Mutational analysis of a minibinder against a sigma-70 region 2 protein

The target was an RNA polymerase sigma-70 region 2 domain-containing protein from Lachnospiraceae.

Target sequence: MEDQKIIALYFQRAETAITESKNKYSRLLLSISYGILKIMADAEECENDTYLKTWNAIPPKQPENLQAFLSKIVRNLSLDRYDSLHAEKRGGGEVPVVLEELSEVLPDKGAIPGESN

Starting binder: EEEEEEEEIEKILFFIEEFISLLRSIVSQSGNEEARRLLRRLESFRKMLKEGELSPEEMLEAFRDLYRQFLEFLENFDDFDDDDERRRKRRRR

Folding the sequences together gives this model.
């Protein structure tokens, strides 16, 4: 579905706006959040919170780029959760992702929402 | 072991392809110069991965650096108006 149609669903208060956003952008949002948090359950919660924040922001916001809008929100939510878990602000120089942890993000057979990839 | 390395490359490519897709969208809509520069770095890295030009250590170091740059890009990207969050993050010490 085109992003402009997804945004129109948010304006119509149709809950399918969330479903369509998840179908299209879940992989991107999870990649951002998991890279920060390194725990899939926490990344999934940040993803869901991203859709809730978007639901409350549109209307009246009209993002020119829905993909970027969602990405910035999930990044901010993930960093806020990271800070809460560590009781300190983000430390400089920490690397958020290692290859072994990536196996939990990448499906071998249909672990990502929607069809098998 | 060769299959394990190829699997790790595919895992990195999963992240890189998602970031490239976003940055291409931003460049297409606005011509954002920071997005264009980061996109070029990500595309160059993707090419090196697919051509097998990097050692495992080089792959990890480059990926970590590009991921950090991507998160910094998103922090500074001003395409939507959440002034309270931006003001708080910009004023951190």
């Amino acid at each position: 579905m085109e992003d402009q149609k997804i945004i129109a669903l948010y304006f119509q208060r149709a809950e399918t706006a969330i479903t369509e956003s998840k179908n299209k952008y879940s992989r991107l949002l999870l990649s951002i959040s998991y890279g920060i948090l390194k725990i899939m359950a926490d990344a999934e919660e940040c993803e869901n919170d991203t859709y809730l924040k978007t639901w409350n922001a549109i209307p009246p916001k009209q993002p020119e780029n829905l993909q970027a809008f969602l990405s910035k929100i999930v990044r901010n939510l993930s960093l806020d959760r990271y800070d809460s878990l560590h009781a300190e602000k983000r430390g400089g120089g920490e690397v958020p992702v290692v290859l072994e942890e990536l196996s939990e993000v990448l499906p071998d057979k249909g672990a990502i929402p929607g069809e098998s990839n | 072991e060769e299959e394990e390395e190829e699997e790790e490359i595919e895992k990195i490519l999963f992240f890189i392809e998602e970031f490239i897709s976003l940055l291409r969208s931003i460049v297409s809509q606005s011509g954002n110069e920071e997005a264009r520069r980061l996109l070029r770095r990500l595309e160059s890295f993707r090419k090196m991965l697919k051509e097998g030009e990097l050692s495992p250590e080089e792959m990890l170091e480059a990926f970590r650096d590009l991921y950090r740059q991507f998160l910094e890009f998103l922090e500074n990207f001003d395409d939507f108006d959440d002034d309270d969050e931006r003001r708080r993050k910009r004023r951190r010490r």

All structures and binding outcomes below were predicted by computation, and none was measured.

Variant 1. The binder was altered by E18→D + Q29→S + F77→R, and its predicted grip on the target was greatly loosened. D18 formed a salt bridge with target R27. However, the short S29 lost the hydrogen bonds that glutamine had made to target N65 and the E64 backbone, and R77 gave up the phenyl ring's packing against target A68. These losses probably outweighed the new ion pair, and the starting design remained the incumbent.

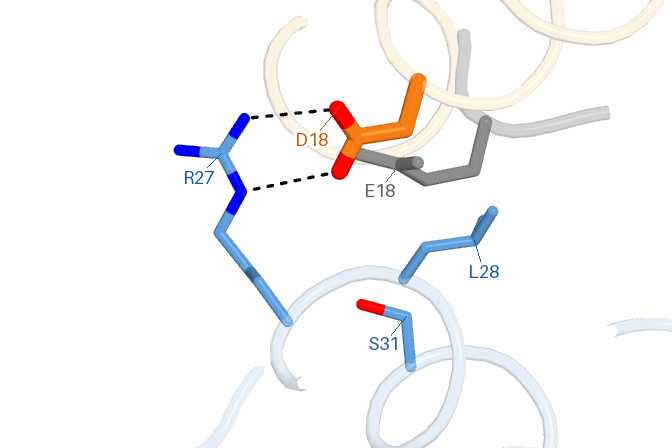
E18→D is shown with the old side chain in gray, the new one in orange and target R27, L28 and S31 in blue. Here and below, any dashes link polar atoms that lie close in one sampled model; only those that persist from model to model count as bonds in the text.

Variant 2. K11→F + S21→D made predicted binding stronger. In the binder's first helix, K11 had rested against target L106, whereas F11 met target Y34 in a shifted pose. D21 preserved the serine's hydrogen bond to target Q67. Aromatic packing and a charged hydrogen-bond acceptor were both plausible contributors, though neither was tested alone. This variant became the incumbent.

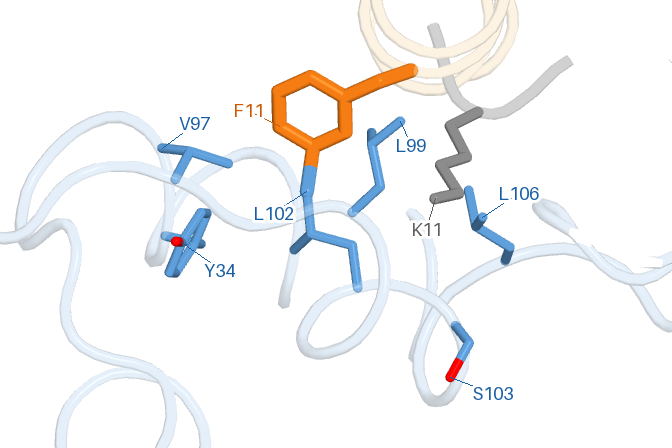
K11→F is shown with target Y34, L102, S103 and L106.

Variant 3. The F14→L + L71→K change seemed to hurt predicted binding badly. No reliable complex was obtained, so the new contacts could not be read. In the incumbent, F14 lay against target R27, and L71, in the third helix, against target I36 and R75. A lysine there would put positive charge beside a hydrocarbon side chain and an arginine, a likely mismatch with both. The pair was discarded.

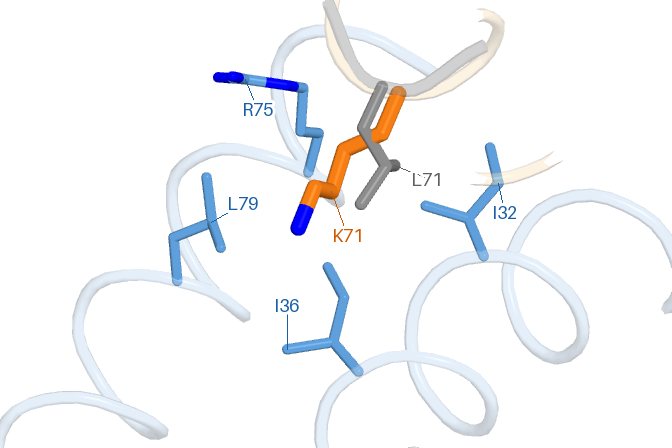
L71→K is overlaid on the earlier pose, with target I32, I36 and R75.

Variant 4. With Q29→N + L71→D + E75→Y, the binder's modelled hold was much looser. D71 paired with the charge of target R75 but lost contact with target I36, while Y75 forfeited the glutamate's salt bridge to R75. N29, shorter than glutamine, only grazed target E64 and N65. Relocating the salt bridge apparently could not repay the lost packing and hydrogen bonds, and the incumbent stood.

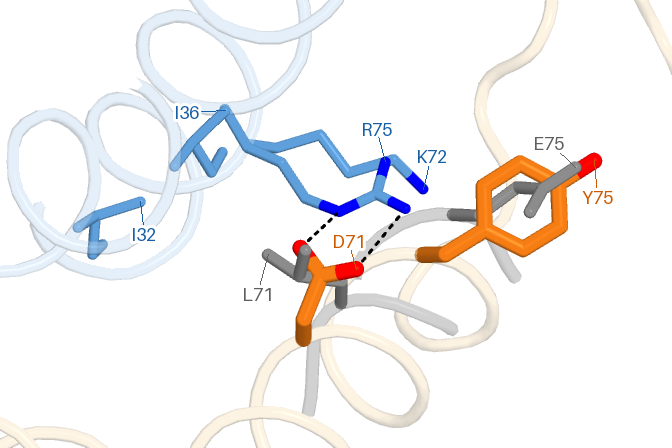
L71→D + E75→Y is shown with target I32, I36, K72 and R75.

Variant 5. E10→Q + Y67→L weakened predicted binding. Binder position 10 had no persistent contact in either form. Y67 had covered target G35 and I36 and hydrogen-bonded to the backbone of I32 and I36, whereas L67 retained only the G35 contact. Glycine leaves a helix surface exposed, and a broad ring may cover that surface better than a branched chain. Neither mutation was retained.

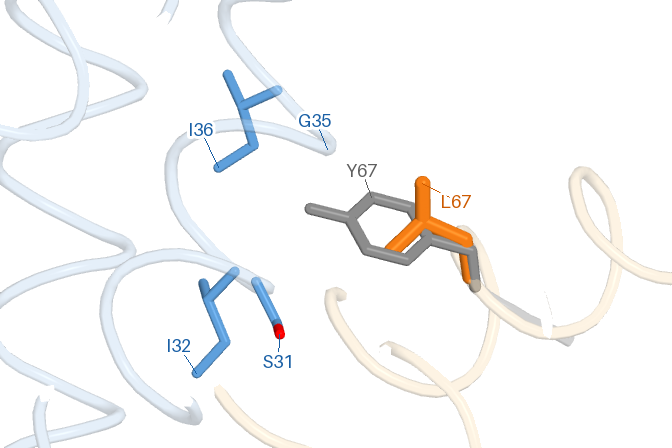
Y67→L is shown with target S31, I32, G35 and I36.

Variant 6. E18→D + Q29→Y + D78→Y appeared to harm binding in the model. The loop residue Y78 gained hydrogen bonds to target S71 and the A68 backbone, and D18 again paired with target R27. Y29, however, traded hydrogen bonds for packing on target N65 and A68. As the pose moved, binder I26 left A68 and binder Y67 lost its bonds to the target backbone. Local gains may thus have cost contacts elsewhere, and the incumbent was kept.

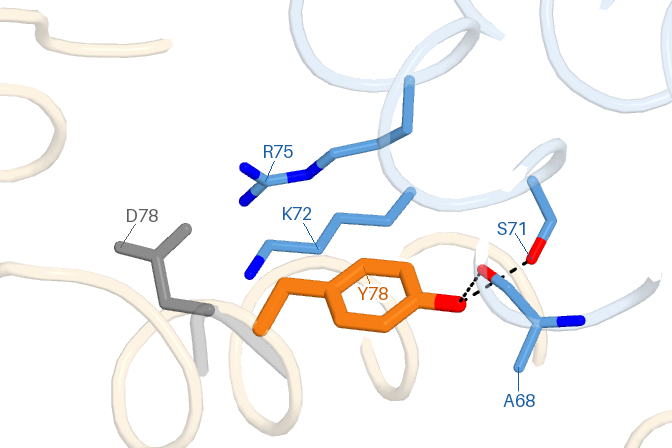
D78→Y is shown with target A68, S71, K72 and R75, the old binder overlaid on the new pose.

Variant 7. Y67→F + D79→P tightened the binder's computed grip. F67 lacked the hydroxyl for hydrogen bonding but packed across target I32, G35 and I36. In the loop after the third helix, D79 had made no lasting contact. P79 settled against target A68 and F69 and formed a main-chain hydrogen bond with target E64, while binder F80 reached target Q62. Proline may have stiffened the loop while removing a negative charge near E64, but its share could not be separated from that of F67. Both entered the incumbent.

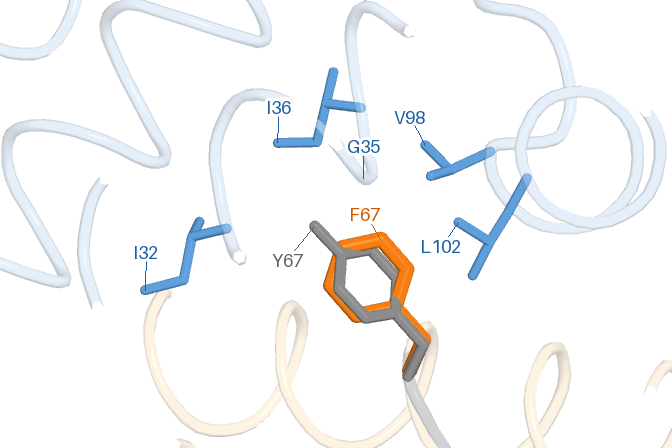
Y67→F is shown with target I32, G35 and I36, the old binder overlaid on the new pose.

Variant 8. L22→I + F63→I + L71→D made predicted binding far weaker. The placement of the binder became uncertain. Previously L22 had contacted target Q67 and A68, F63 had contacted target L102, and L71 had contacted target I36 and R75. Charge at position 71 was again suspect, although two β-branched isoleucines could also have disturbed helix packing. The variant was dropped.

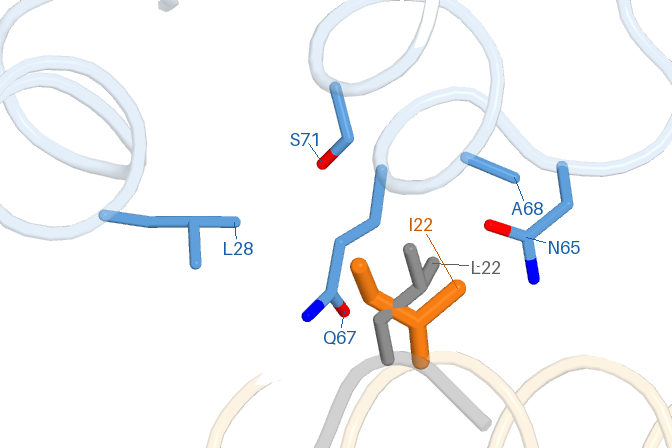
L22→I is shown with target L28, N65, Q67, A68 and S71.

Variant 9. The I12→K + L74→Y change looked severely detrimental in the prediction. Binder position 12 stayed clear of the target. Y74 kept the leucine's contacts with target S71 and R75 and added packing on K72, but the pose shifted. Binder E75 lost its main-chain bond to K72, F77 left target A68, and F80 left target K61. The ring may have been too bulky, though an effect of K12 on the binder's fold was not excluded. The incumbent stood.

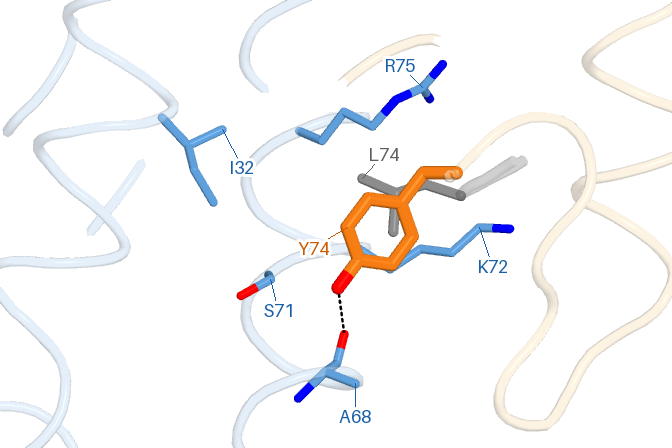
L74→Y is shown with target I32, A68, S71, K72 and R75.

Variant 10. The binder was altered by F14→N + L60→N, which left its predicted grip about as it was. Neither asparagine engaged the target steadily, so the packing of F14 on target R27 and the glancing contact of L60 with target S103 appeared dispensable. This also pointed toward L71→K as the likelier liability in variant 3. The mutations were not adopted.

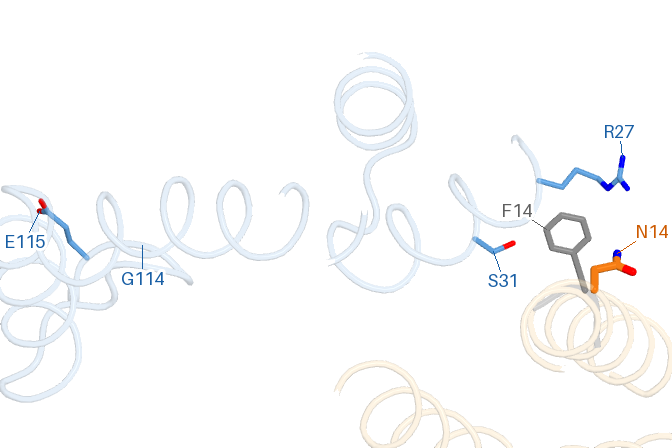
F14→N is shown with target R27, S31, G114 and E115.

Variant 11. F11→L + D21→L + L74→A weakened computed binding sharply. No dependable binding mode emerged. The mutations removed a ring that lay on target L106 in the incumbent, the hydrogen-bond partner of target Q67, and most of the side chain resting on target S71 and R75. Any of these could have mattered, and none was carried forward.

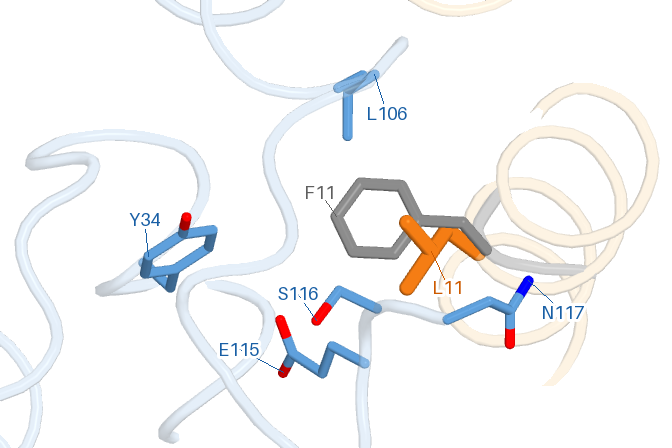
F11→L is overlaid on the earlier pose, with target Y34, L106 and E115.

Variant 12. F11→V + F19→L + F67→H seemed to do substantial harm to predicted binding. V11 no longer reached target L106, and L19, like the phenylalanine before it, only brushed target L28 and I32. H67 kept target G35 but lost I32 and I36. As with L67, this suggested that the isoleucines suited a larger hydrophobic ring, although V11 may have shared the blame. The incumbent was unchanged.

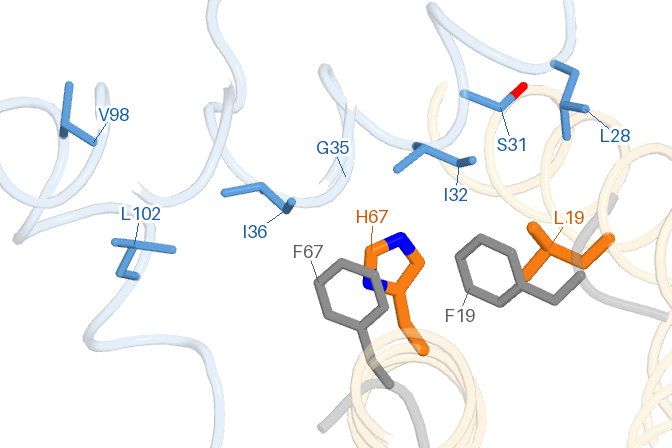
F67→H + F19→L is shown with target L28, S31, I32, G35 and I36.

Variant 13. With E4→M + E10→Q + F15→Q, the modelled grip became tighter. Binder positions 4 and 10 had no stable target contact before or after. F15 had simply rested on target S31, whereas Q15 also hydrogen-bonded to its backbone. In the adjusted pose, binder F19 packed against S31 and I32. An amide plausibly suited this polar spot, but the removal of two negative charges could also have contributed. All three mutations joined the incumbent.

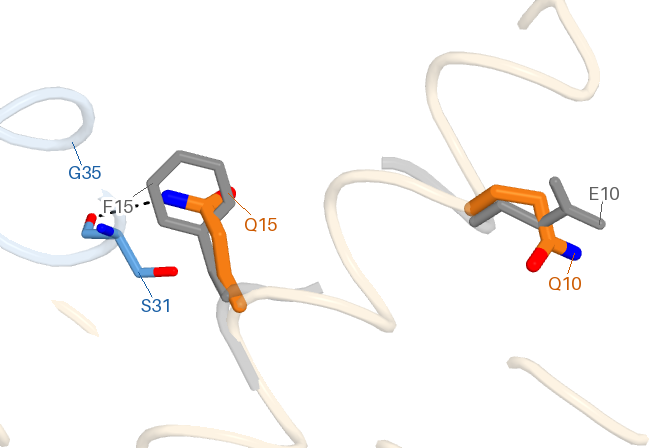
F15→Q + E10→Q is shown with target S31 and G35, the old binder overlaid on the new pose.

Variant 14. E3→A + E7→A + S25→N made no appreciable difference to predicted binding. Binder positions 3 and 7 lay outside the interface, and N25 maintained the serine's hydrogen bond to target N65. Either small polar residue apparently served, and the incumbent was kept.

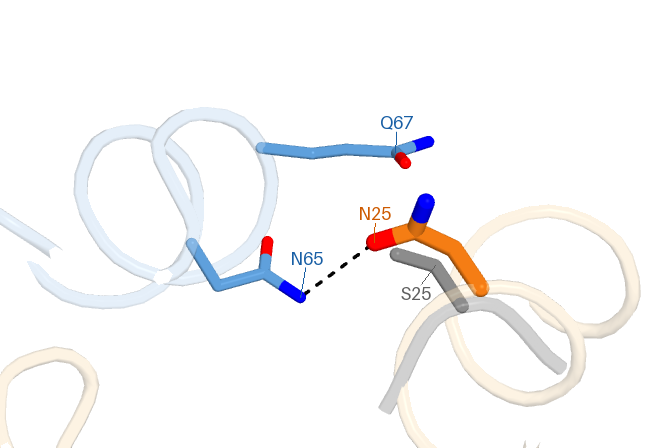
S25→N is shown with target N65 and Q67.

Variant 15. The F70→T + L74→W change appeared to hurt modelled binding greatly. T70 lost the ring's packing on target I32. W74 extended to target A68, but the main-chain hydrogen bonds from binder E75 to target K72 and from binder P79 to target E64 and N65 disappeared. As with Y74, a large ring may have displaced the following segment, here compounded by the loss at position 70. The variant was set aside.

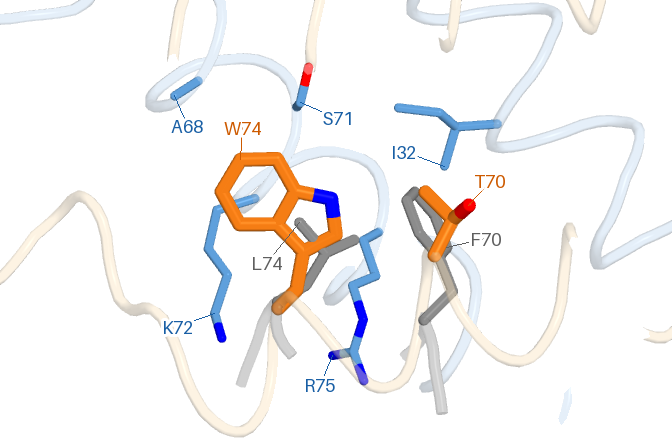
L74→W + F70→T is shown with target I32, A68, S71, K72 and R75.

Variant 16. D81→E + D82→T left the binder's expected hold essentially unchanged. D81 had placed its negative charge near target E64. E81 made only marginal contact with that residue, and T82 packed against it. This edge of the interface seemed tolerant, and the incumbent remained.

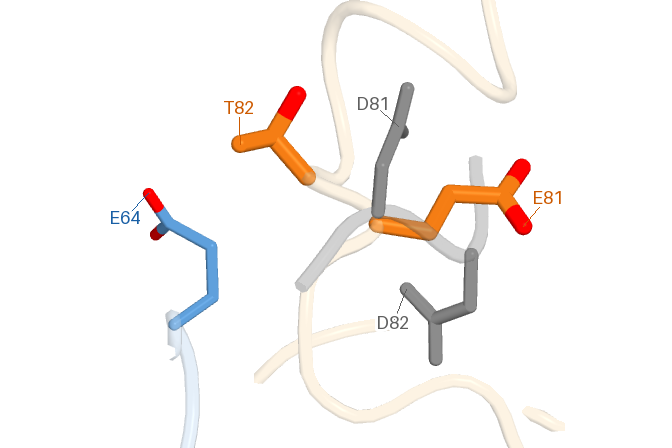
D81→E + D82→T is shown with target E64.

Variant 17. L74→I + E75→D + D82→T made predicted binding neither stronger nor weaker. I74 packed on target S71, K72 and R75, though without the leucine's main-chain bond to K72. D75 preserved the salt bridge to R75, and T82 hydrogen-bonded to target E64. Conserving size at position 74 and charge at 75 apparently sufficed, but the incumbent was not replaced.

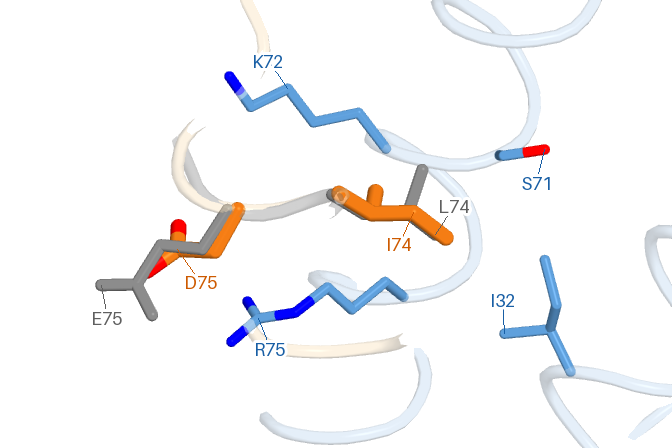
L74→I + E75→D is shown with target S71, K72 and R75, the old binder overlaid on the new pose.

Variant 18. The E18→Q + L74→I change seemed to do little to computed binding. Q18 gave up the salt bridge to target R27 but still lay against R27 and L28, and also reached S31. I74 behaved as before. The charge at position 18 therefore appeared inessential, and the incumbent stood.

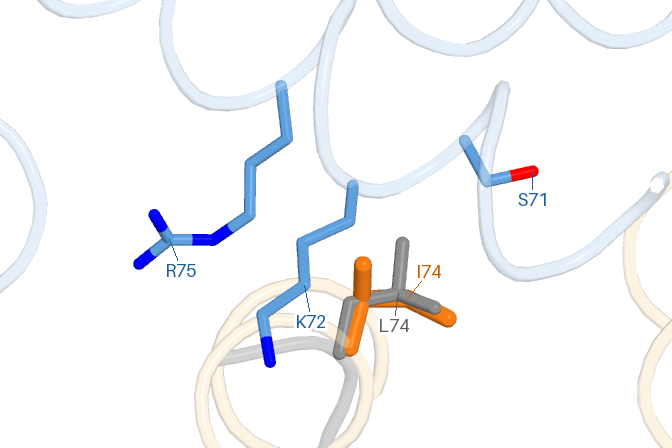
L74→I is shown with target S71, K72 and R75, the old binder overlaid on the new pose.

Variant 19. The binder was altered by E18→Q + E75→D, and its predicted grip stayed much the same. Despite a shift in pose, Q18 again packed on target R27, L28 and S31, and D75 retained its salt bridge to target R75 and main-chain bond to K72. Neither mutation was adopted.

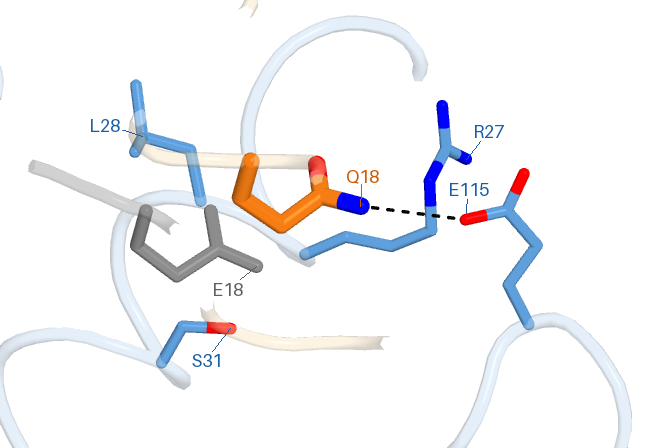
E18→Q is shown with target R27, L28, S31 and E115.

Variant 13 was the best design overall, with a confidently modelled interface and much stronger predicted binding than the starting design. It carried E4→M + E10→Q + K11→F + F15→Q + S21→D + Y67→F + D79→P.

Final binder: EEEMEEEEIQFILFQIEEFIDLLRSIVSQSGNEEARRLLRRLESFRKMLKEGELSPEEMLEAFRDLFRQFLEFLENFDPFDDDDERRRKRRRR

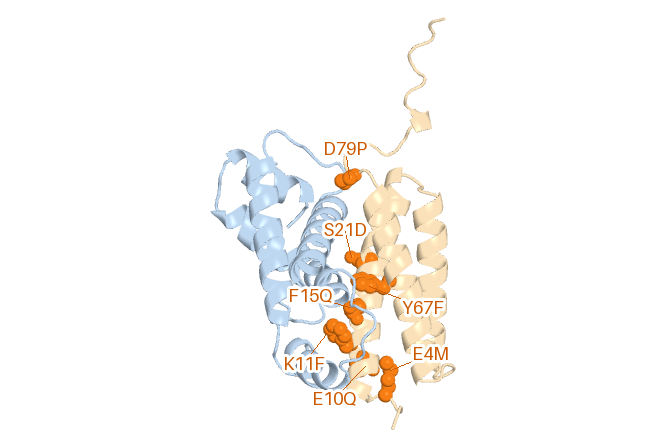
The final complex is shown with the target in pale blue, the binder in pale orange and side chains that differ from the start as orange spheres.

The predictions favored a hydrophobic center over target I32, G35 and I36, supplied by binder F19, F67, F70 and L71, with F11 nearby at target Y34 or L106. Position 67 fared best as phenylalanine, and variants with leucine or histidine there lost ground. Against target S71, K72 and R75, the models preferred leucine or isoleucine at binder position 74 and accepted either acidic residue at 75.

Around this center, they favored hydrogen-bonding side chains: binder Q15 at the target S31 backbone, D21 at target Q67, and Q29 with serine or asparagine 25 at target N65. Binder L22, I26, F77, P79 and F80 covered target A68, F69 and the adjoining loop. Binder positions 14, 60, 81 and 82 tolerated the changes tried, and position 18 accepted glutamine.

Since mutations were always combined, these assignments remained inferences. On that basis, the predictions argued against charge at binder position 71, large rings or alanine at 74, replacing Q29, and adding contacts at the expense of the main-chain hydrogen bonds that held the binder to target K72, E64 and N65.